The target is the ATP-binding region ATPase domain protein from Methanosphaerula palustris, possibly one domain of a longer chain.

Target sequence: MIIRDISECRNQEMGQQPPRWQRIRDLLDTIHMTGVAGSLHITNETENMEIYAYPVIEKVFWHMVDNSVKHGKKVTEIRITAHESAFGCTRIYQDNGVGIPVDMRKDHFTKSFGKETGYSLFFVHDLLEISGMTTAETGEPGNGVRFEIGVPRGLYRFVSC

Starting binder, a 63-residue minibinder: SQAELLQRLLNLQDIQMDLMKRAAAGSEAARREFRRVNRIYRRVLRRFNRNRRELARQAGGPQ

The two are predicted to dock like this:
């Protein structure tokens, strides 16, 4: 009862908060404080980047890191980069693990039920869509995961300091 | 409202995560309940996203 009430209060607080500018560095610091990354090295090449998103975007970053730890096998590094184009900005999350198996890409939900993963790519996509962002996994099996997150023009900026 | 829909989505996700863990541990009842909850979740998500797109169109925002 008490644990469920605390979770519902957190969700109410997050749901009541409108979209806001969030610094990628601060989101990653929050994720680091949860301990989910363990001893992984996160190289953030987007320290001056902000995104305009619902605060729930924090859950996306948490789930991506959790996936690298639990399913990446021998992951030692996560790299976060970004590049701009005429249509917006693509944020890239890449680890150096084993990547997503081909069968998981087609039937992620069913395979997740057949194995205890604690991870769902489906929720990552939905949480990004809530803020108007897209995602695709573009990594090669055996060469780590590579998530491309599309951020439309107007929803990102680069700030000083 | 969008805030109420978002709160509901987050609560449904927490329920689905718990059900996924129990189904992975072998609970057929949790697997059935997940399917039921997932239908509700998808309906709420579609409503949230429809409203978001409508608000963006009214403000002249990008797609």
């Amino acid at each position: 009862m008490i644990i469920r009430d605390i979770s519902e209060c957190r969700n109410q607080e997050m749901g009541q908060q409108p979209p806001r500018w969030q610094r990628i560095r601060d989101l990653l610091d929050t994720i680091h404080m949860t301990g989910v990354a363990g001893s992984l090295h996160i190289t953030n090449e987007t320290e001056n980047m902000e995104i305009y998103a619902y605060p729930v975007i924090e859950k996306v970053f948490w789930h991506m890191v959790d996936n690298s730890v639990k399913h990446g096998k021998k992951v030692t590094e996560i790299r976060i980069t970004a590049h701009e184009s005429a249509f917006g900005c693509t944020r890239i999350y890449q680890d150096n693990g084993v990547g997503i198996p081909v069968d998981m890409r087609k039937d992620h939900f069913t395979k997740s039920f057949g194995k205890e993963t604690g991870y769902s790519l489906f929720f990552v996509h939905d949480l990004l869509e809530i803020s108007g962002m897209t995602t695709a996994e573009t990594g090669e099996p055996g060469n780590g995961v590579r998530f491309e997150i599309g951020v439309p023009r107007g929803l990102y900026r680069f700030v000083s300091c | 409202s969008q805030a109420e829909l978002l709160q509901r989505l987050l609560n449904l996700q927490d329920i689905q995560m718990d059900l996924m863990k129990r189904a992975a541990a072998g609970s057929e009842a949790a697997r059935r309940e997940f399917r039921r909850v997932n239908r509700i979740y998808r309906r709420v998500l579609r409503r949230f996203n429809r409203n978001r797109r409508e608000l963006a169109r009214q403000a002249g925002g990008p797609q």

Every structure and every binding outcome told here was computed from predicted models; nothing was measured at the bench.

The first step made two edits on the binder's second helix, F34V/L45I. The pair ranked higher than the starting design and became the working design. Phe34 had lain against the target's Phe109 and Phe113, and the smaller Val34 kept only Phe113. Leu45 had hardly met the target's Ile130, whereas Ile45 was modelled against both Ile130 and Asp126. The firmer contact at position 45 may have helped, but the two edits were made together, so neither can be credited alone.

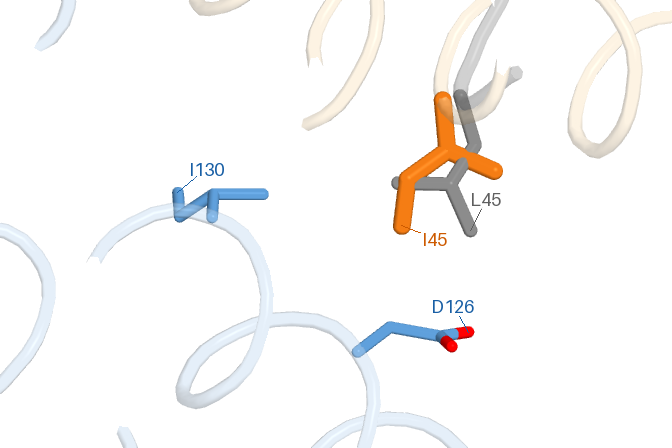
L45I on the binder, with the old side chain in gray, the new one in orange and the target's Asp126 and Ile130 in blue. These views use one predicted model apiece and draw its polar contacts as dashes; the description keeps to bonds found in a majority of the models.

The next step combined L10Q on helix 1 with I45V/N49K on helix 2. It was predicted to bind far more weakly, and the working design stayed as it was. Leu10 had sat among the target's Asn11, Met14, Val56 and Lys59, Ile45 had met Asp126 and Ile130, and Asn49 had rested on Glu129. The triple variant could not be placed reliably on the target, so its new contacts are unknown. Putting a polar amide where Leu10 met greasy side chains is a plausible cause, though the other two edits cannot be cleared.

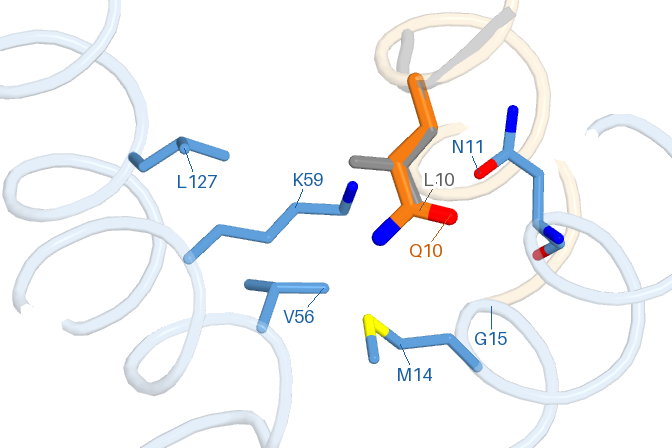
L10Q laid onto the earlier design's pose, with the target's Asn11, Met14, Gly15, Val56, Lys59 and Leu127.

A3S/L10I on helix 1 and R52K on helix 2 came next. This set also ranked far lower and was dropped. Ala3 had only brushed the target's Gly15 and Gln16, while Leu10 held the same contacts as before. Arg52 had used its side chain to hydrogen-bond to the backbone of Glu129 and Ile130. No trustworthy placement came out for the variant. Lysine keeps arginine's positive charge and isoleucine stays greasy, so charge and polarity alone don't explain the fall, and the step doesn't say which edit mattered most.

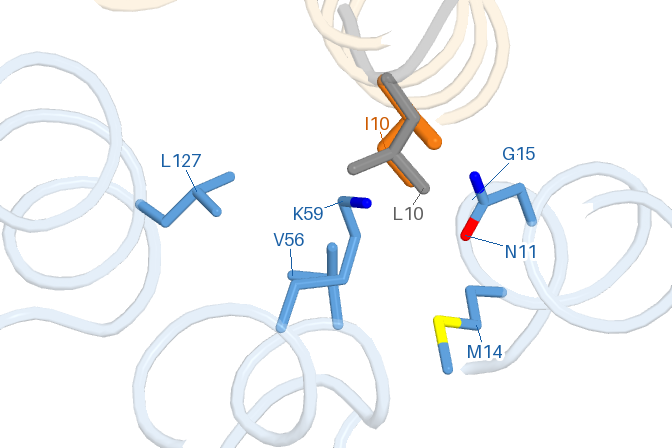
L10I on the binder, with the target's Asn11, Met14, Gly15, Val56, Lys59 and Leu127.

Q7E, on helix 1, was then tried alone. It ranked lower, and the working design was kept. Gln7 lay against the target's Gln12, and Glu7 did the same. The model even gained a hydrogen bond between the binder's Asn49 and the target's Glu129. The contact list therefore doesn't account for the loss; the negative charge brought in at position 7 may be what this spot disfavored.

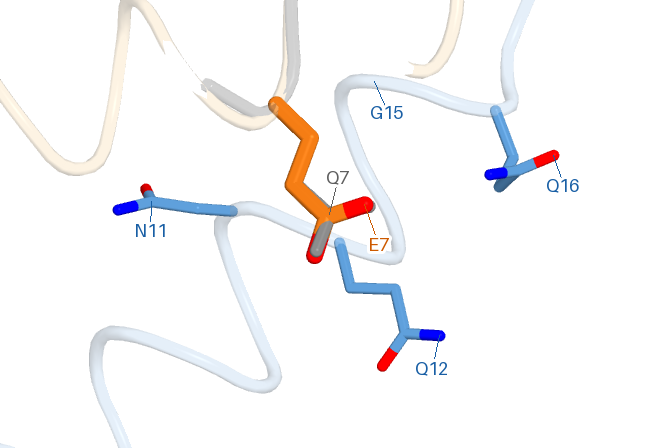
Q7E on the binder, with the target's Asn11, Gln12, Gly15 and Gln16.

In the following step the single edit was F48Y, on helix 2. Its predicted binding was far weaker, so Phe48 stayed. Phe48 had been lodged against the target's Tyr54 and Ile130, and with Tyr48 the model lost a dependable pose. The two side chains differ by one hydroxyl group, which suggests that this contact had little room for added polarity or bulk.

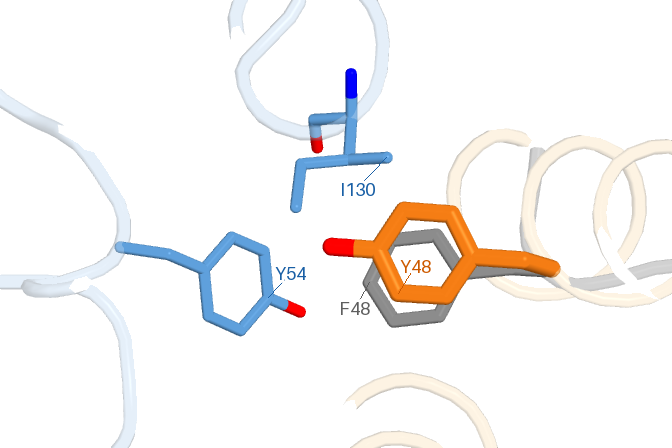
F48Y laid onto the earlier design's pose, with the target's Tyr54 and Ile130.

N49L, one turn along from position 45 on helix 2, was the next edit. It ranked higher than the working design and replaced it. Asn49 had rested on the target's Glu129, and Leu49 rested there too. The listed contact was unchanged, so the gain isn't explained by a new partner; leucine's larger greasy surface may simply have suited the position better than a polar amide.

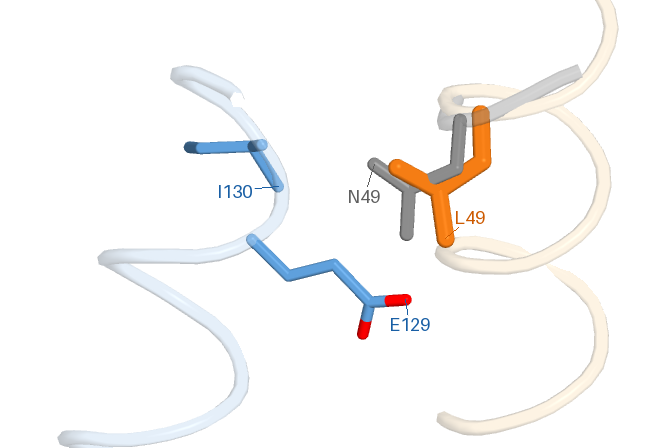
N49L on the binder, with the target's Glu129 and Ile130.

N11Q on helix 1 and F48W on helix 2 were then joined. The pair ranked far lower and was not carried forward. The binder's Asn11 had hydrogen-bonded to the target's own Asn11, and Phe48 had kept its place against Tyr54 and Ile130. Neither contact could be read in the variant, whose pose was not dependable. Tryptophan is aromatic but bulkier than phenylalanine, so size may have counted against it, while the longer Gln11 could equally have played a part.

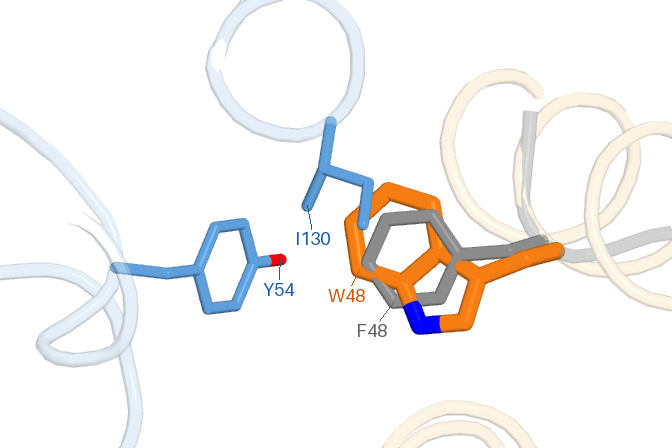
F48W on the binder, with the target's Tyr54 and Ile130.

Position 48 was edited again, this time alone, as F48H. Once more the design was predicted to bind far more weakly, and Phe48 was retained. The contacts with the target's Tyr54 and Ile130 could no longer be placed with any assurance. Histidine is ring-shaped like phenylalanine but smaller and much more polar, a poor trade, it seems, next to an isoleucine.

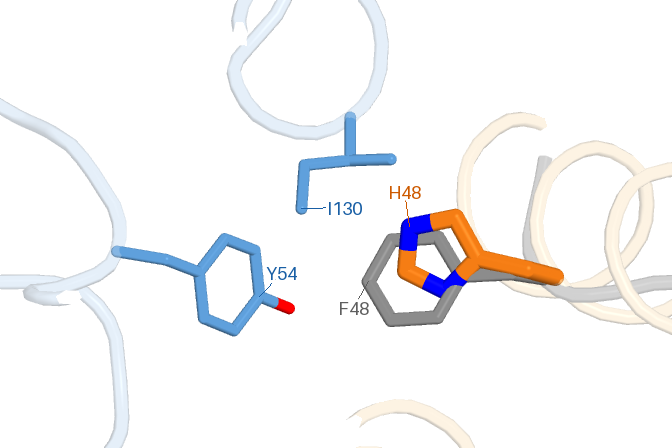
F48H laid onto the earlier design's pose, with the target's Tyr54 and Ile130.

Q16M, in the middle of helix 1, followed. It was predicted to bind more tightly and became the new working design. Gln16 had touched the target's Phe123; Met16 reached both Phe122 and Phe123, and the binder's Met20 picked up Phe122 as well. Ile45 lost its contact with Ile130 in this model. A greasy side chain in place of a polar one likely suited the neighboring phenylalanines.

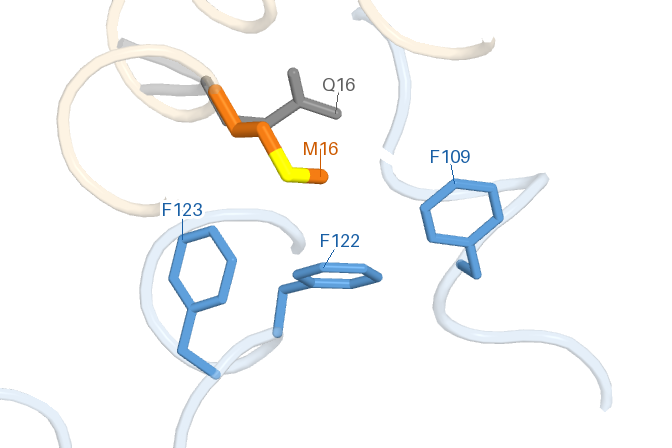
Q16M on the binder, with the target's Phe109, Phe122 and Phe123.

Three edits came together next: Q13E on helix 1 and Y41T/F48I on helix 2. The result ranked far lower, and the working design was left alone. Glu13 still lay on the target's Phe123, as Gln13 had. Tyr41 had packed against Phe123 and Asp126 and hydrogen-bonded to Asp126, but Thr41 only grazed Asp126. Ile48 kept Ile130 and lost Tyr54. The binder's Gln7 and Asn11 also lost their contacts with Gln12 and Asn11 of the target. The shorter side chain at 41 may have contributed, but the blame can't be divided among the three.

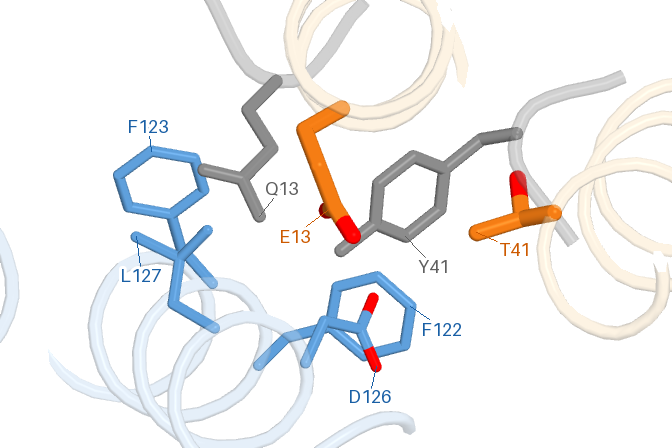
Q13E and Y41T on the binder, with the target's Phe122, Phe123, Asp126 and Leu127.

A3M/Q13E on helix 1 and R35Q on helix 2 made up the following step. It too was predicted to bind far more weakly, and none of the three was kept. Ala3 had merely skimmed the target's Gly15 and Gln16, Gln13 had lain on Phe123, and Arg35 had rested on Phe113. The variant had no reliable pose to compare. Glu13 would bring a negative charge near the target's Asp126, a possible penalty, yet both steps with this edit carried others beside it.

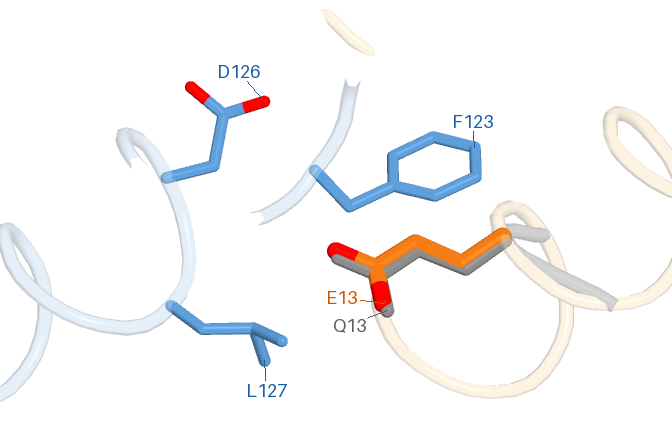
Q13E laid onto the earlier design's pose, with the target's Phe123, Asp126 and Leu127.

A25E, near the end of helix 1, was paired with N51R on helix 2. The pair ranked level with the working design, which was not replaced. Neither position had a steady contact with the target before or after. The binder's Met17 lost its contact with Tyr119, without a visible cost. Edits facing away from the target would be expected to matter little to binding.

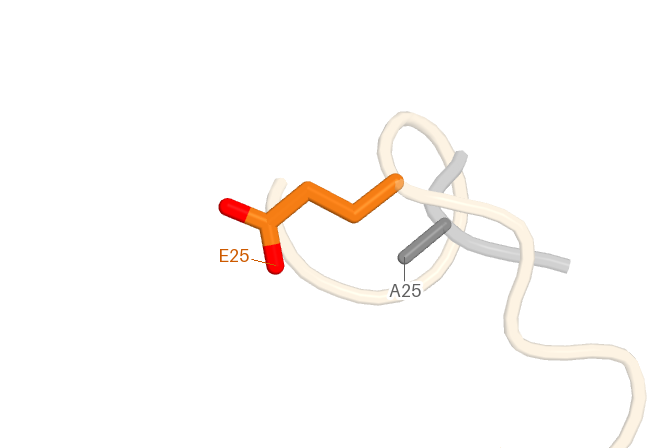
A25E on the binder, where no target residue is close enough to be drawn.

V34F, the next edit, put back the phenylalanine of the starting design on helix 2. It made no real difference to the ranking, and Val34 stayed for the time being. Val34 had touched the target's Phe113, while Phe34 touched Phe122 instead. One greasy contact seems to have been exchanged for another. This also hints that the loss of Phe34 in the first step was not what had helped there, although the rest of the design had since changed.

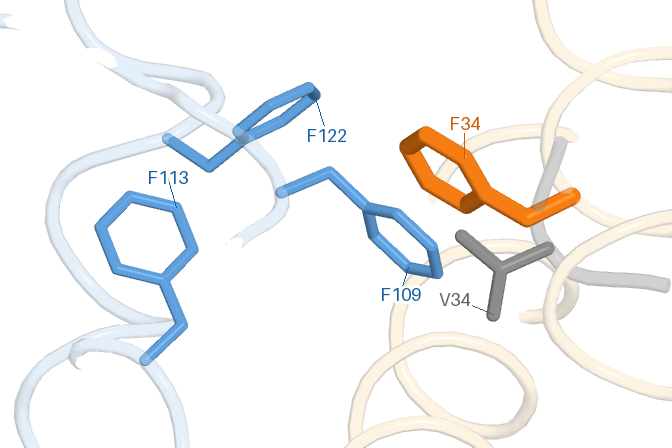
V34F on the binder, with the target's Phe109, Phe113 and Phe122.

N51R was then tested by itself. The outcome was again a near tie, and the edit was not adopted. Residue 51 touched nothing on the target as asparagine or as arginine. Leu6 regained a contact with the target's Ile130, but that brought no clear benefit. The added positive charge probably sat too far from the target to count.

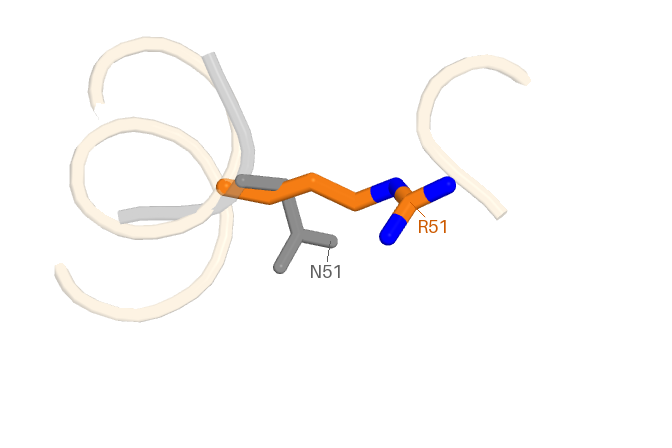
N51R on the binder, where no target residue is close enough to be drawn.

N38Y, on the same helix, was next. Its ranking was about even with the working design, so Asn38 remained. Asn38 had barely met the target's Phe122, whereas Tyr38 packed against Phe109, Thr110 and Phe113. Meanwhile the binder's Met16 and Met20 both let go of Phe122. The new contacts may have been offset by those losses.

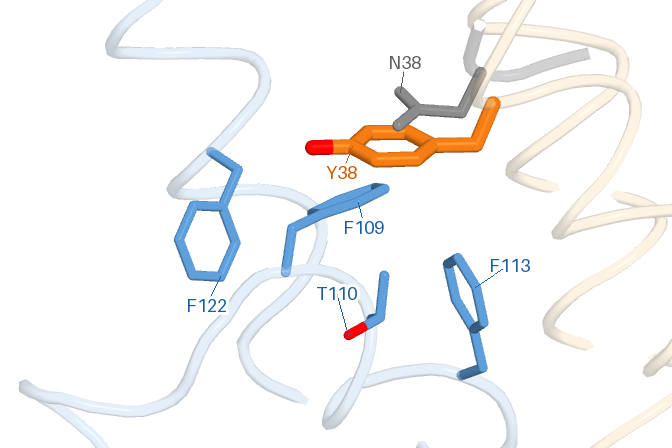
N38Y on the binder, with the target's Phe109, Thr110, Phe113 and Phe122.

A29E, at the start of helix 2, came after that. It neither raised nor lowered the ranking appreciably, and Ala29 was kept. The position had no steady contact with the target in either form, which fits the lack of effect.

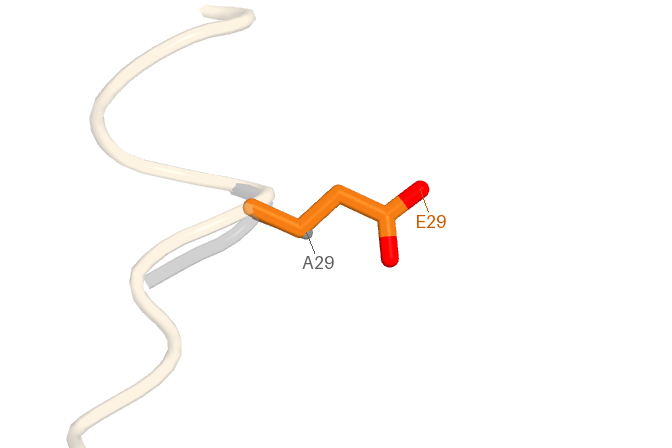
A29E on the binder, where no target residue is close enough to be drawn.

The next step combined L12Y on helix 1 with V34F/A56I on helix 2. It ranked higher, and all three edits entered the working design. Phe34 now met the target's Phe113 and Phe122 together, and Met20 gained Phe123, while Leu10 lost Met14. Positions 12 and 56 had no steady contact with the target before or after. Since V34F alone had changed little, the gain may have depended on L12Y, A56I or the combination, and the contacts don't settle which.

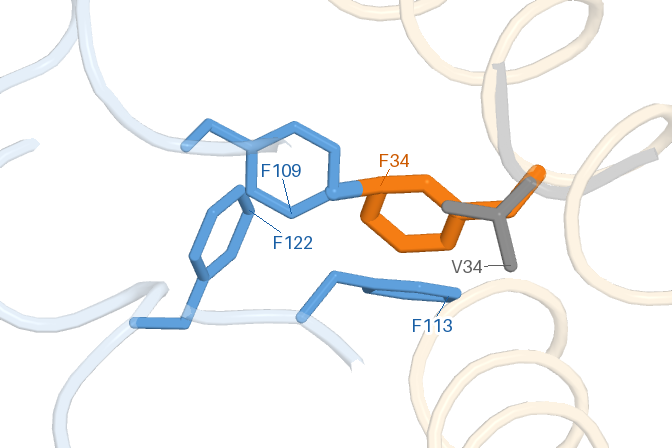
V34F on the binder, with the target's Phe109, Phe113 and Phe122.

L6Q, near the start of helix 1, was edited alone. It was predicted to bind more weakly, and Leu6 was kept. Leu6 had nestled against the target's Gly15 and Tyr54. Gln6 held both and added side-chain hydrogen bonds to the backbone of Gly15 and Gln17, while the binder's Gln7 lost Gln12. The extra hydrogen bonds evidently did not make up for the change, perhaps because a polar side chain has to give up water to sit there.

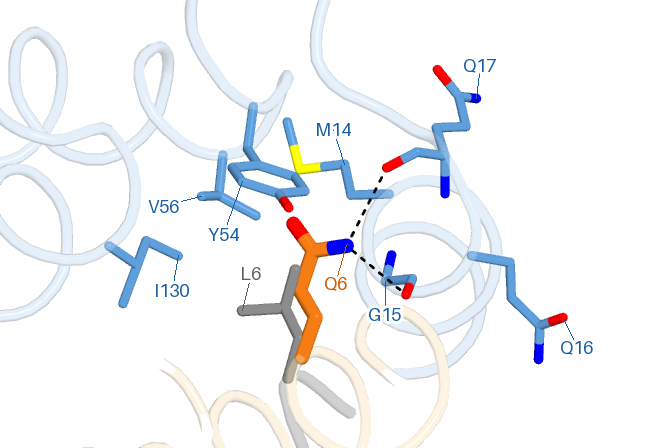
L6Q on the binder, with the target's Met14, Gly15, Gln16, Gln17, Tyr54, Val56 and Ile130.

The last step was Y41L, on helix 2. It ranked lower, leaving the working design unchanged. Tyr41 had packed against the target's Phe123 and Asp126 and hydrogen-bonded to Asp126; Leu41 just skirted Asp126. Leucine is greasy but cannot form a side-chain hydrogen bond, which probably explains at least part of the loss.

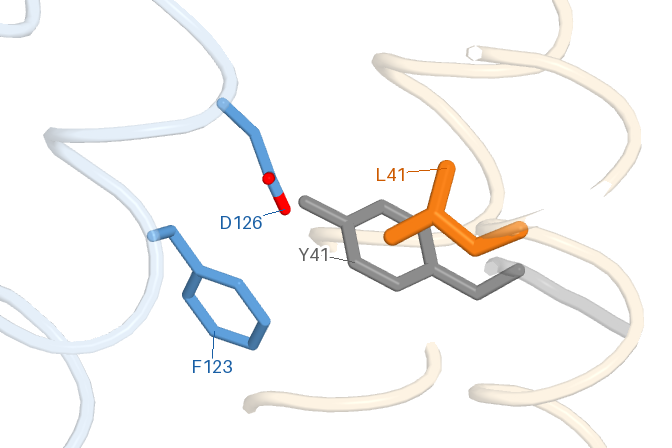
Y41L on the binder, with the target's Phe123 and Asp126.

The best design overall was therefore the one reached with L12Y/V34F/A56I. It differs from the start by L12Y, Q16M, L45I, N49L and A56I, with Phe34 back in place, and it ranked far higher than the starting design.

Final binder: SQAELLQRLLNYQDIMMDLMKRAAAGSEAARREFRRVNRIYRRVIRRFLRNRRELIRQAGGPQ

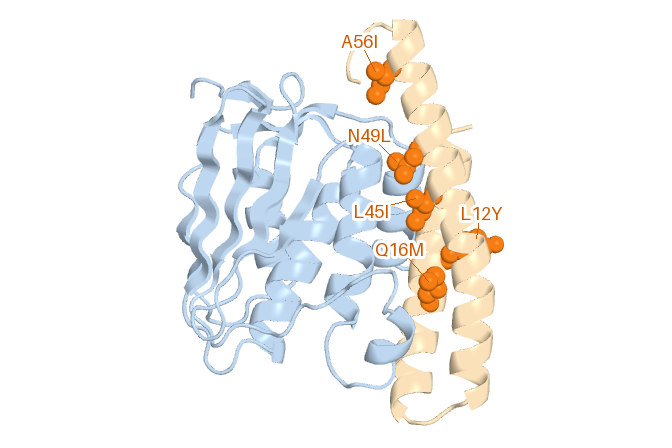
The whole final complex, with the target in pale blue, the binder in pale orange and the side chains that differ from the start as orange spheres.

What the predictions favor is a two-helix binder that lays greasy side chains along the target's phenylalanines and keeps a few polar contacts at the edges. On helix 1, Met16, Met17 and Met20 cover Phe122, Phe123 and Tyr119, with Met20 and Ala23 also reaching Phe113. Replacing glutamine with methionine at 16 was a clear gain on its own. Leu6, against Gly15 and Tyr54, is better left greasy, since glutamine ranked lower there even with added hydrogen bonds. Leu10, beside Val56 and Lys59, also looks worth keeping, though both of its replacements were tested only alongside other edits.

On helix 2, Phe48 is the most demanding position. Tyrosine and histidine each failed badly alone, and tryptophan and isoleucine fared no better in company, so the predictions favor phenylalanine itself against Tyr54 and Ile130. Position 41 wants a side chain that can both pack on Phe123 and hydrogen-bond to Asp126, as tyrosine does. Leucine suits position 49 beside Glu129. Position 34 accepts valine or phenylalanine.

A negative charge is best avoided at position 7, and perhaps at 13, where the evidence is mixed with other edits. Arg52 and the binder's Asn11 are sensible to leave alone for now, as neither was tested in isolation. Positions 25, 29 and 51 face no part of the target and tolerated charged residues without gain. Extra contacts are not a goal in themselves: tyrosine at 38 added several and improved nothing.